# A minibinder against Sophophora GD10935

The target is GD10935 from Sophophora.

Target sequence: MHFSVGFLVTMLLIRKVHSLVEITNFKCESLDRNFSNFEYCRIKSVNRTYKYVSLKVNLFQTPVNQVKVNTALYKRLNGYKPFLYNVTVDGCKFLKNQNSSPVAKYIFGIFKDVSNINHFCPYDHDIFVEKLSAENINFQITKILPFPEGKYMLQMHWFAYEINRAIIRLYYTLT

Starting binder: MKKLIKKIKKAMGKNTKLPQRFFLLMLAKALTEPSEEKREFYKELAEAAIDQQLEIAEEEDEKDN

Predicted starting complex, target first:
Amino acid sequence: MHFSVGFLVTMLLIRKVHSLVEITNFKCESLDRNFSNFEYCRIKSVNRTYKYVSLKVNLFQTPVNQVKVNTALYKRLNGYKPFLYNVTVDGCKFLKNQNSSPVAKYIFGIFKDVSNINHFCPYDHDIFVEKLSAENINFQITKILPFPEGKYMLQMHWFAYEINRAIIRLYYTLT
Amino acid sequence: MKKLIKKIKKAMGKNTKLPQRFFLLMLAKALTEPSEEKREFYKELAEAAIDQQLEIAEEEDEKDN
Repeated sequence: MHFSVGFLVTMLLIRKVHSLVEITNFKCESLDRNFSNFEYCRIKSVNRTYKYVSLKVNLFQTPVNQVKVNTALYKRLNGYKPFLYNVTVDGCKFLKNQNSSPVAKYIFGIFKDVSNINHFCPYDHDIFVEKLSAENINFQITKILPFPEGKYMLQMHWFAYEINRAIIRLYYTLT
Repeated sequence: MKKLIKKIKKAMGKNTKLPQRFFLLMLAKALTEPSEEKREFYKELAEAAIDQQLEIAEEEDEKDN
């Protein structure tokens, strides 16, 4: 009874926070289908105020024990322009000591709890991110700094063994 | 604080990489600083870098038109 009311109020507050961030598109591309492929990469609207994204990657050349991730932010003006950060992280090294890169830890916090990648290398299983919502994005993005309003694209390039294997693009609007 | 932010923006100039590098440094400091007062200081400096990079991006966009 009391837990139900507290849960409902929390859900309503989460919906109000989501009005600040709206996910607008989600795109994934394998650049080497012999190494990996996206089993799915989708956005789902549960209702007008609740959207989430999910992806699953099949890995065909396991175990994978070397990964680098480039994360870059773009802001939409007359086109998407580089904005604020473009960071490349050695994934296996970071997973062993996440405090070694506070910025990478901050970005990883967006999706780590809805993924199966928060463990030491190697990876010898398929990879997923399930039901990543605007709530996850909003809490991480707006928690520390106010960003200018507008349309954004967060782009990740995933390298394994120094080869760019996949591109993931998350599009959102911040109001 | 306004004088410091103004000097930092001037020092960053129109170089697109310098505001990004400064932003990342200040963000890292804000994320790890236990003192609320110092954390807010680093956040304000990170915001100055955001503003500078937005000004540079908007100016480049106008030139492309």

All structures and binding effects described here are computed, not measured.

## The edges of the binding face

The first mutant combines T to Y at position 32 with L to W at position 54, and it ranks far worse than the starting design. Originally, binder T32 in helix 2 rests against target P102, and L54 in helix 3 against target K75 and P148. The mutant cannot be placed reliably on the target. One of the new rings may be too bulky, but we cannot tell which, and the starting design stays as the template.

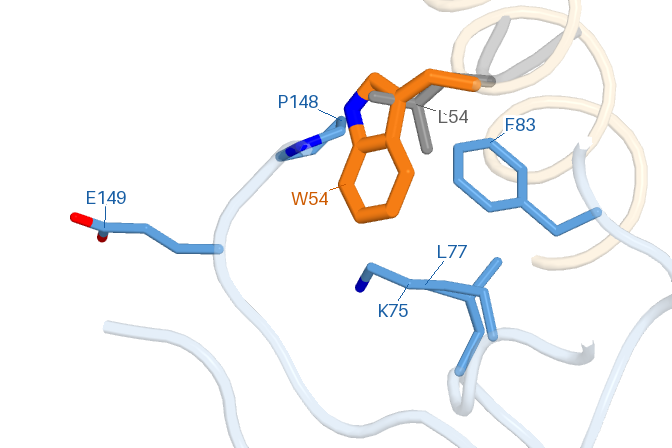
L to W at position 54 near target K75, F83 and P148, with the old side chain gray, the new one orange and target residues blue. Each close-up shows one of several predicted models, with close polar atoms joined by dashes; the discussion ignores those that don't recur across predictions.

With Q to W at position 20 and E to R at position 58, the ranking is essentially unchanged. Binder Q20, in helix 2, lies against target L84 and Y85, while E58, in helix 3, grazes target L77. Neither replacement keeps a stable contact, and the binder docks differently, so the tie says little about either site. The template stands.

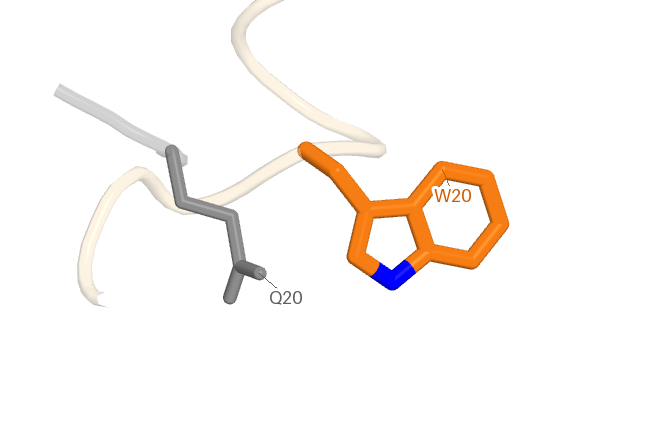
Q to W at position 20, with the old binder laid onto the new pose and no target residue close enough to draw.

Pairing P to A at position 19 with E to K at position 58 is strongly favored by the calculation. The contacts do not explain it: position 19 has no lasting partner before or after, and K58 only brushes target L77, as the glutamate does. Alanine may suit helix 2 better than proline, or the charge reversal may help, but neither substitution is isolated. Both enter the template.

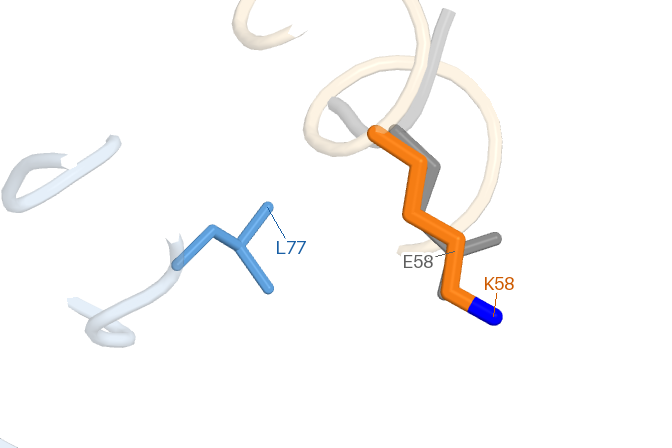
E to K at position 58, beside target L77.

## Around target F83, L84 and Y85

Q to L at position 53 is predicted to strengthen binding. The glutamine, in helix 3, packs against target F83 and L84 and hydrogen bonds to the L84 backbone. Leucine gives up that bond but keeps both neighbors, and its nonpolar side chain probably suits them better. Binder Q20 also gains a hydrogen bond to the target F83 backbone, while binder L24 loses target V87. L53 is carried forward.

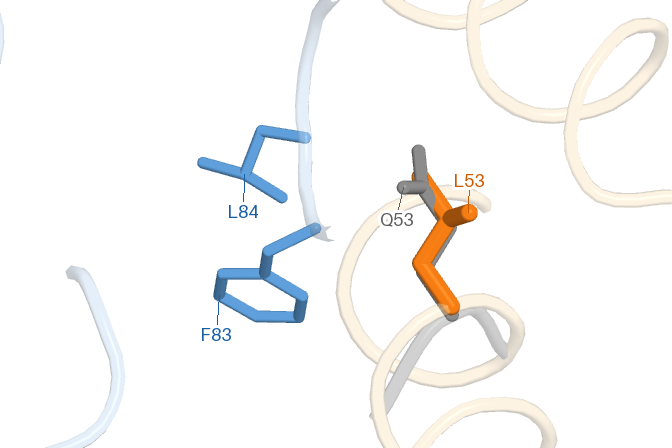
Q to L at position 53, with target F83 and L84.

The calculation disfavors I to T at position 50 together with L to M at position 53. Binder I50 sits against target L84, F147 and P148; threonine trades F147 for F83 and brings a hydroxyl into nonpolar surroundings. M53 keeps leucine's partners, but Q20 loses its backbone bond. Either substitution could be responsible, and neither is kept.

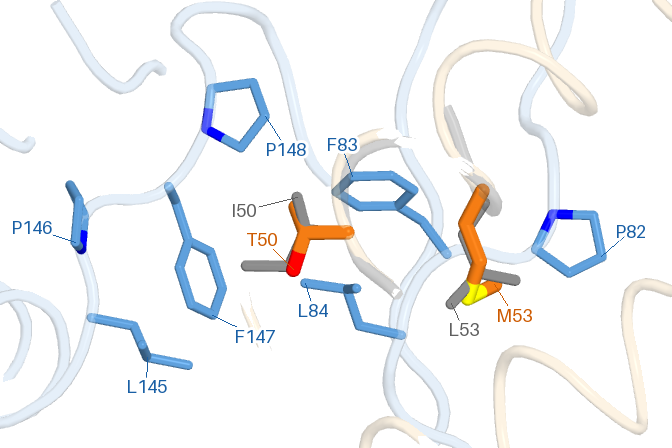
I to T at position 50 and L to M at position 53, with target F83, L84, F147 and P148.

A mutant carrying L to G at position 27 and A to Y at position 57 ranks much worse. Binder L27, in helix 2, lightly touches target V103, I144 and L145; glycine grazes only L145. In helix 3, A57 meets target K81, and tyrosine adds L77 and a hydrogen bond to the P82 backbone. Meanwhile, binder K43 and A46 lose target L145. Glycine may loosen its helix, or the ring may displace the binder. The pair is dropped.

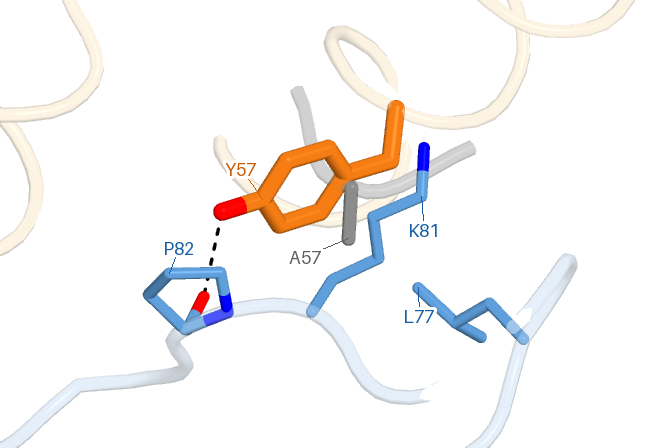
A to Y at position 57, with target L77, K81 and P82.

Q to M at position 20 with L to I at position 53 is predicted to destabilize the complex. Methionine keeps target L84 and Y85 and reaches P82, but its side chain cannot replace glutamine's hydrogen bond to the F83 backbone. Isoleucine retains F83 and L84. The missing bond is a plausible cost, though isoleucine's different branching could also matter. The template keeps Q20 and L53.

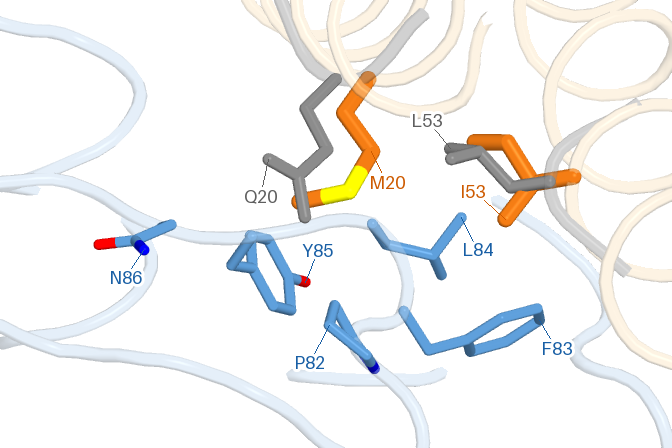
Q to M at position 20 and L to I at position 53, with target P82, F83, L84 and Y85.

L to E at position 27 makes no appreciable difference to the ranking. In place of leucine's glancing nonpolar contacts, glutamate packs against target Y85 and hydrogen bonds to it, while binder Q20 loses its packing with L84 and Y85. Gains and losses may cancel, and the site appears able to take a charge. L27 stays.

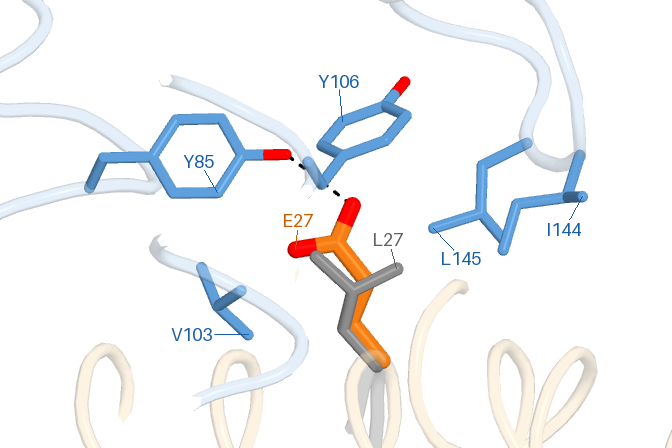
L to E at position 27, with target Y85, V103, I144 and L145.

The combination of L to F at position 24 and N to Y at position 65 ranks worse. Binder L24 lies between target Y85 and V103; phenylalanine keeps V103 but exchanges Y85 for V87. At the binder's C-terminus, tyrosine rests on target N78 just as asparagine does. Neither ring clearly extends the interface, and the blame cannot be divided. Both are discarded.

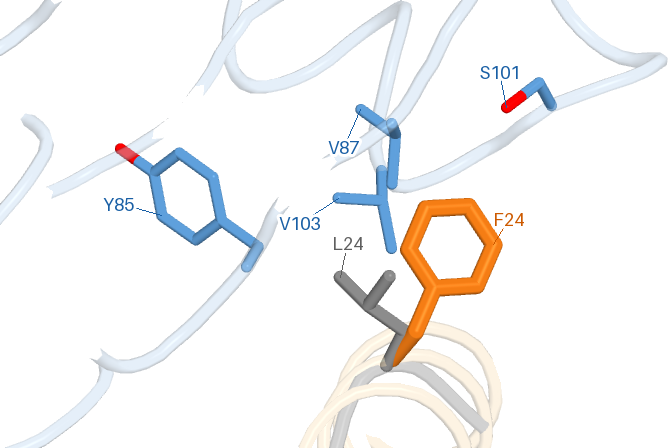
L to F at position 24, with target Y85, V87 and V103.

## Helix 3 along target L77 to L84

A to D at position 57 plus E to D at position 59 is strongly disfavored. D57 replaces alanine's simple packing on target K81 with a salt bridge and also touches L77. Position 59 has no consistent target contact in either form. Elsewhere, binder Q20 loses its backbone bond and D61 loses target L77. Aspartate is a poor helix former, so either substitution could unsettle helix 3 despite the new ion pair. The template is unchanged.

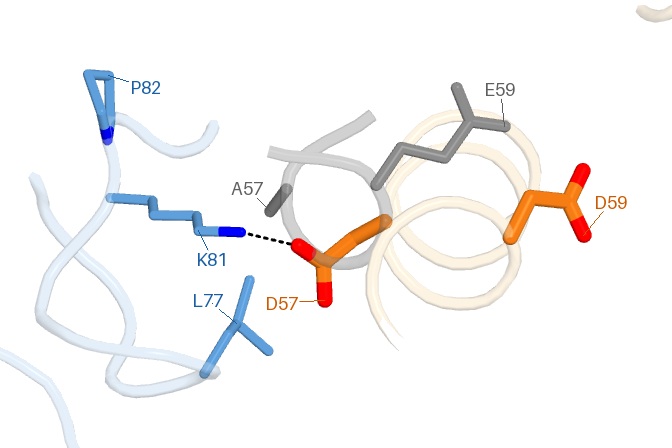
A to D at position 57 and E to D at position 59, with target L77, K81 and P82.

On its own, L to Y at position 53 is predicted to weaken binding. Tyrosine keeps target F83 and L84, and adds packing and a backbone hydrogen bond at P82. However, binder Q20 switches its bond from F83 to L84 and loses Y85, and binder L24 loses target V103. The ring seems to shift helix 2, so a better-connected residue need not make a better complex. Leucine is retained.

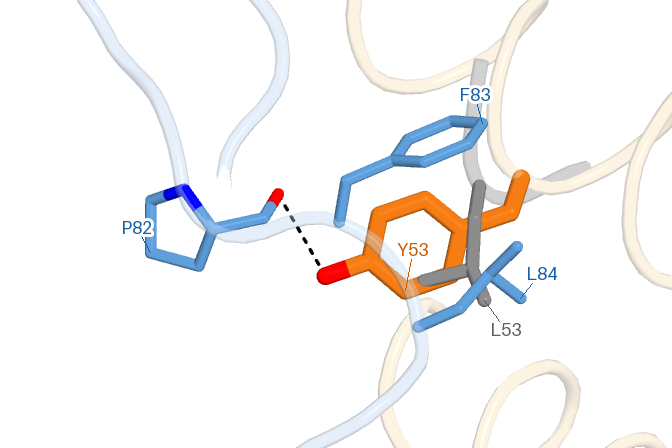
L to Y at position 53, with target P82, F83 and L84.

D to V at position 61 is predicted to destabilize the complex severely. The aspartate hydrogen bonds to the target backbone at N78 and G79 and to the N78 side chain, while packing against L77, N78 and K81. Valine keeps only the packing with L77 and N78. A carboxylate suits the exposed amides of such a loop, and losing that match probably explains the fall. D61 remains.

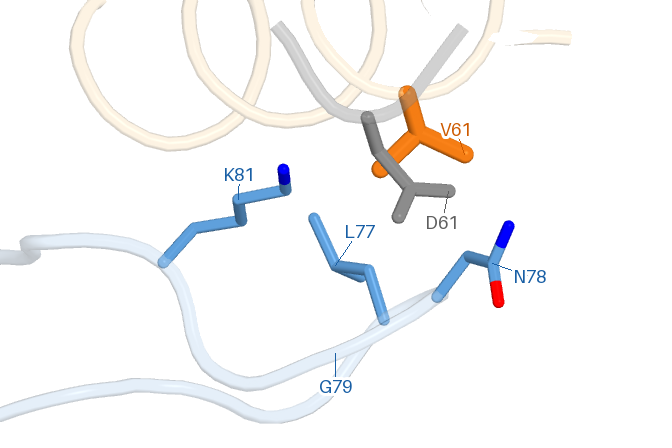
D to V at position 61, with target L77, N78, G79 and K81.

The mutant with only A to V at position 57 ranks worse. Valine adds target L77 to alanine's contact with K81, but binder D61, a helical turn away, loses K81 and its bond to the G79 backbone. Extra bulk here may hold the helix off the loop. That would fit the tyrosine and aspartate mutants too, although each carries a second substitution. Alanine stays.

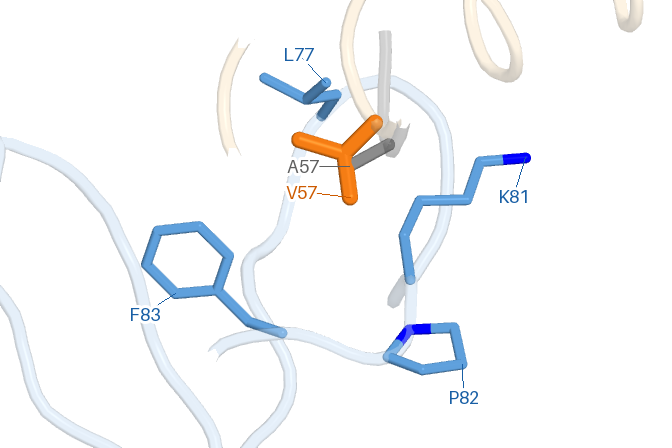
A to V at position 57, with target L77, K81, P82 and F83.

## Between target L84 and the I144 to P148 loop

I to D at position 50 is heavily disfavored by the calculation. Aspartate still touches target L84 and P148 but loses F147, and binder Q20 loses its bond to the F83 backbone. Placing a charge among these nonpolar residues is probably costly, consistent with the earlier mutant containing polar T50. The template keeps isoleucine.

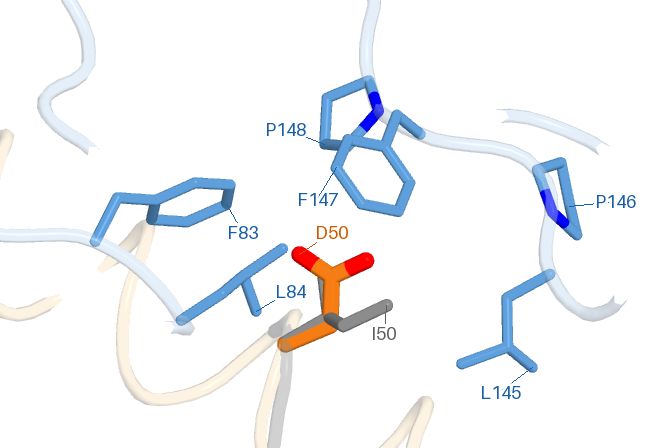
I to D at position 50, with target L84, F147 and P148.

L to Y at position 54 leaves predicted binding about level. Tyrosine meets the same target residues as leucine, K75, F83 and P148, and binder K58 settles against target L77. There is apparently room for a ring of this size, though that does not settle whether tryptophan fits. L54 is kept.

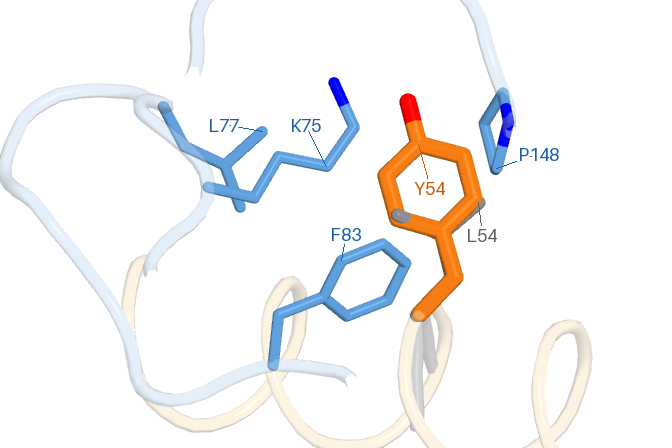
L to Y at position 54, with target K75, F83 and P148.

Q to M at position 20, now by itself, ranks worse. Methionine spreads across target P82, F83, L84 and Y85, yet lacks the hydrogen bond to the F83 backbone. Broader packing apparently does not repay that loss in this pose. This substitution could therefore account for the earlier result with I53, and it is not adopted.

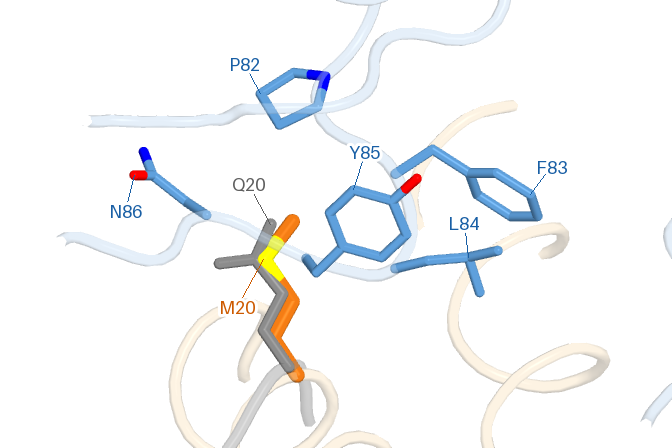
Q to M at position 20, with target P82, F83, L84 and Y85.

The calculation is indifferent to E to V at position 47. Both side chains rest on target P146 from helix 3, and no other contact changes. This suggests that the site uses the side chain's carbon atoms and has little need of its charge. E47 stays.

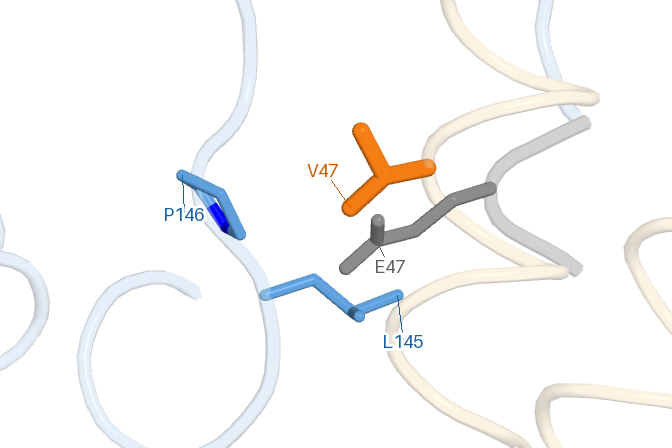
E to V at position 47, with target L145 and P146.

F to T at position 23 is predicted to weaken binding greatly. From helix 2, the phenylalanine spans target L84 and L145, whereas threonine reaches only L84. Binder L27 picks up L145, but Q20 loses L84. A small polar residue probably leaves a gap between these target loops, and the template keeps F23.

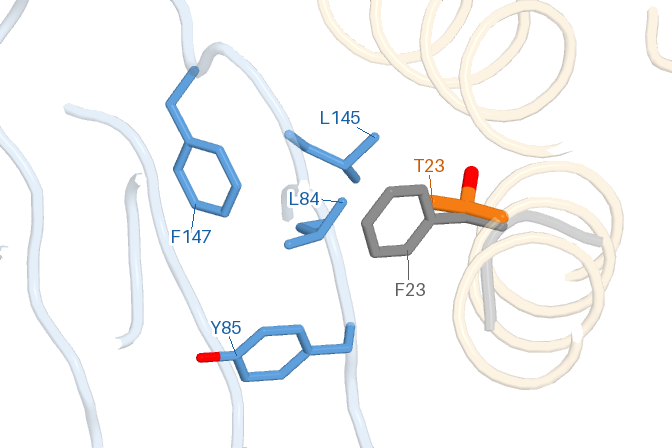
F to T at position 23, with target L84, Y85, L145 and F147.

## The interface as a whole

The best design carries P to A at position 19, Q to L at position 53 and E to K at position 58. It ranks far better than the start, and its interface is predicted with confidence.

Final binder: MKKLIKKIKKAMGKNTKLAQRFFLLMLAKALTEPSEEKREFYKELAEAAIDQLLEIAKEEDEKDN

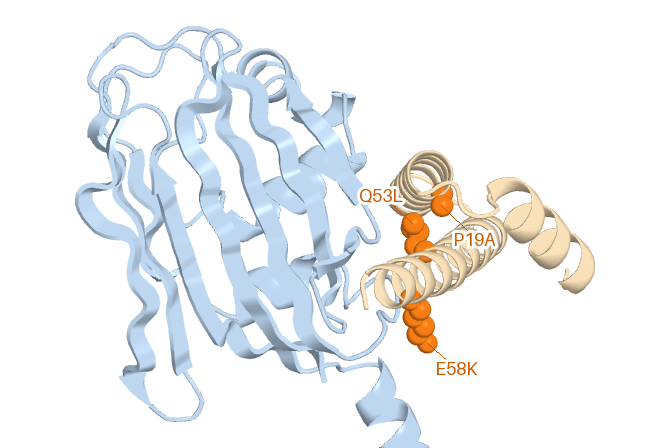
The final complex, with the target pale blue, the binder pale orange and the side chains that differ from the start as orange spheres.

The predictions favor a nonpolar center against target F83, L84 and L145 to P148: a large hydrophobic residue such as phenylalanine at binder position 23, isoleucine at 50 and leucine at 53. Polar partners flank it, with binder Q20 bonding to the target F83 backbone and D61 to the N78 and G79 loop. Position 57 does best as a small alanine. A19 and K58 are favored as a pair, for reasons the contacts leave open.

Positions 27, 47 and 54 tolerate the single substitutions tried. Binder L31 on target P102, Y106 and I144, and the salt bridge from binder D64 to target K81, persist but are untested. The calculations argue against a small polar residue at 23, an acid at 50, nonpolar replacements at 20 or 61, and added bulk at 53 or 57, even when that bulk makes new contacts.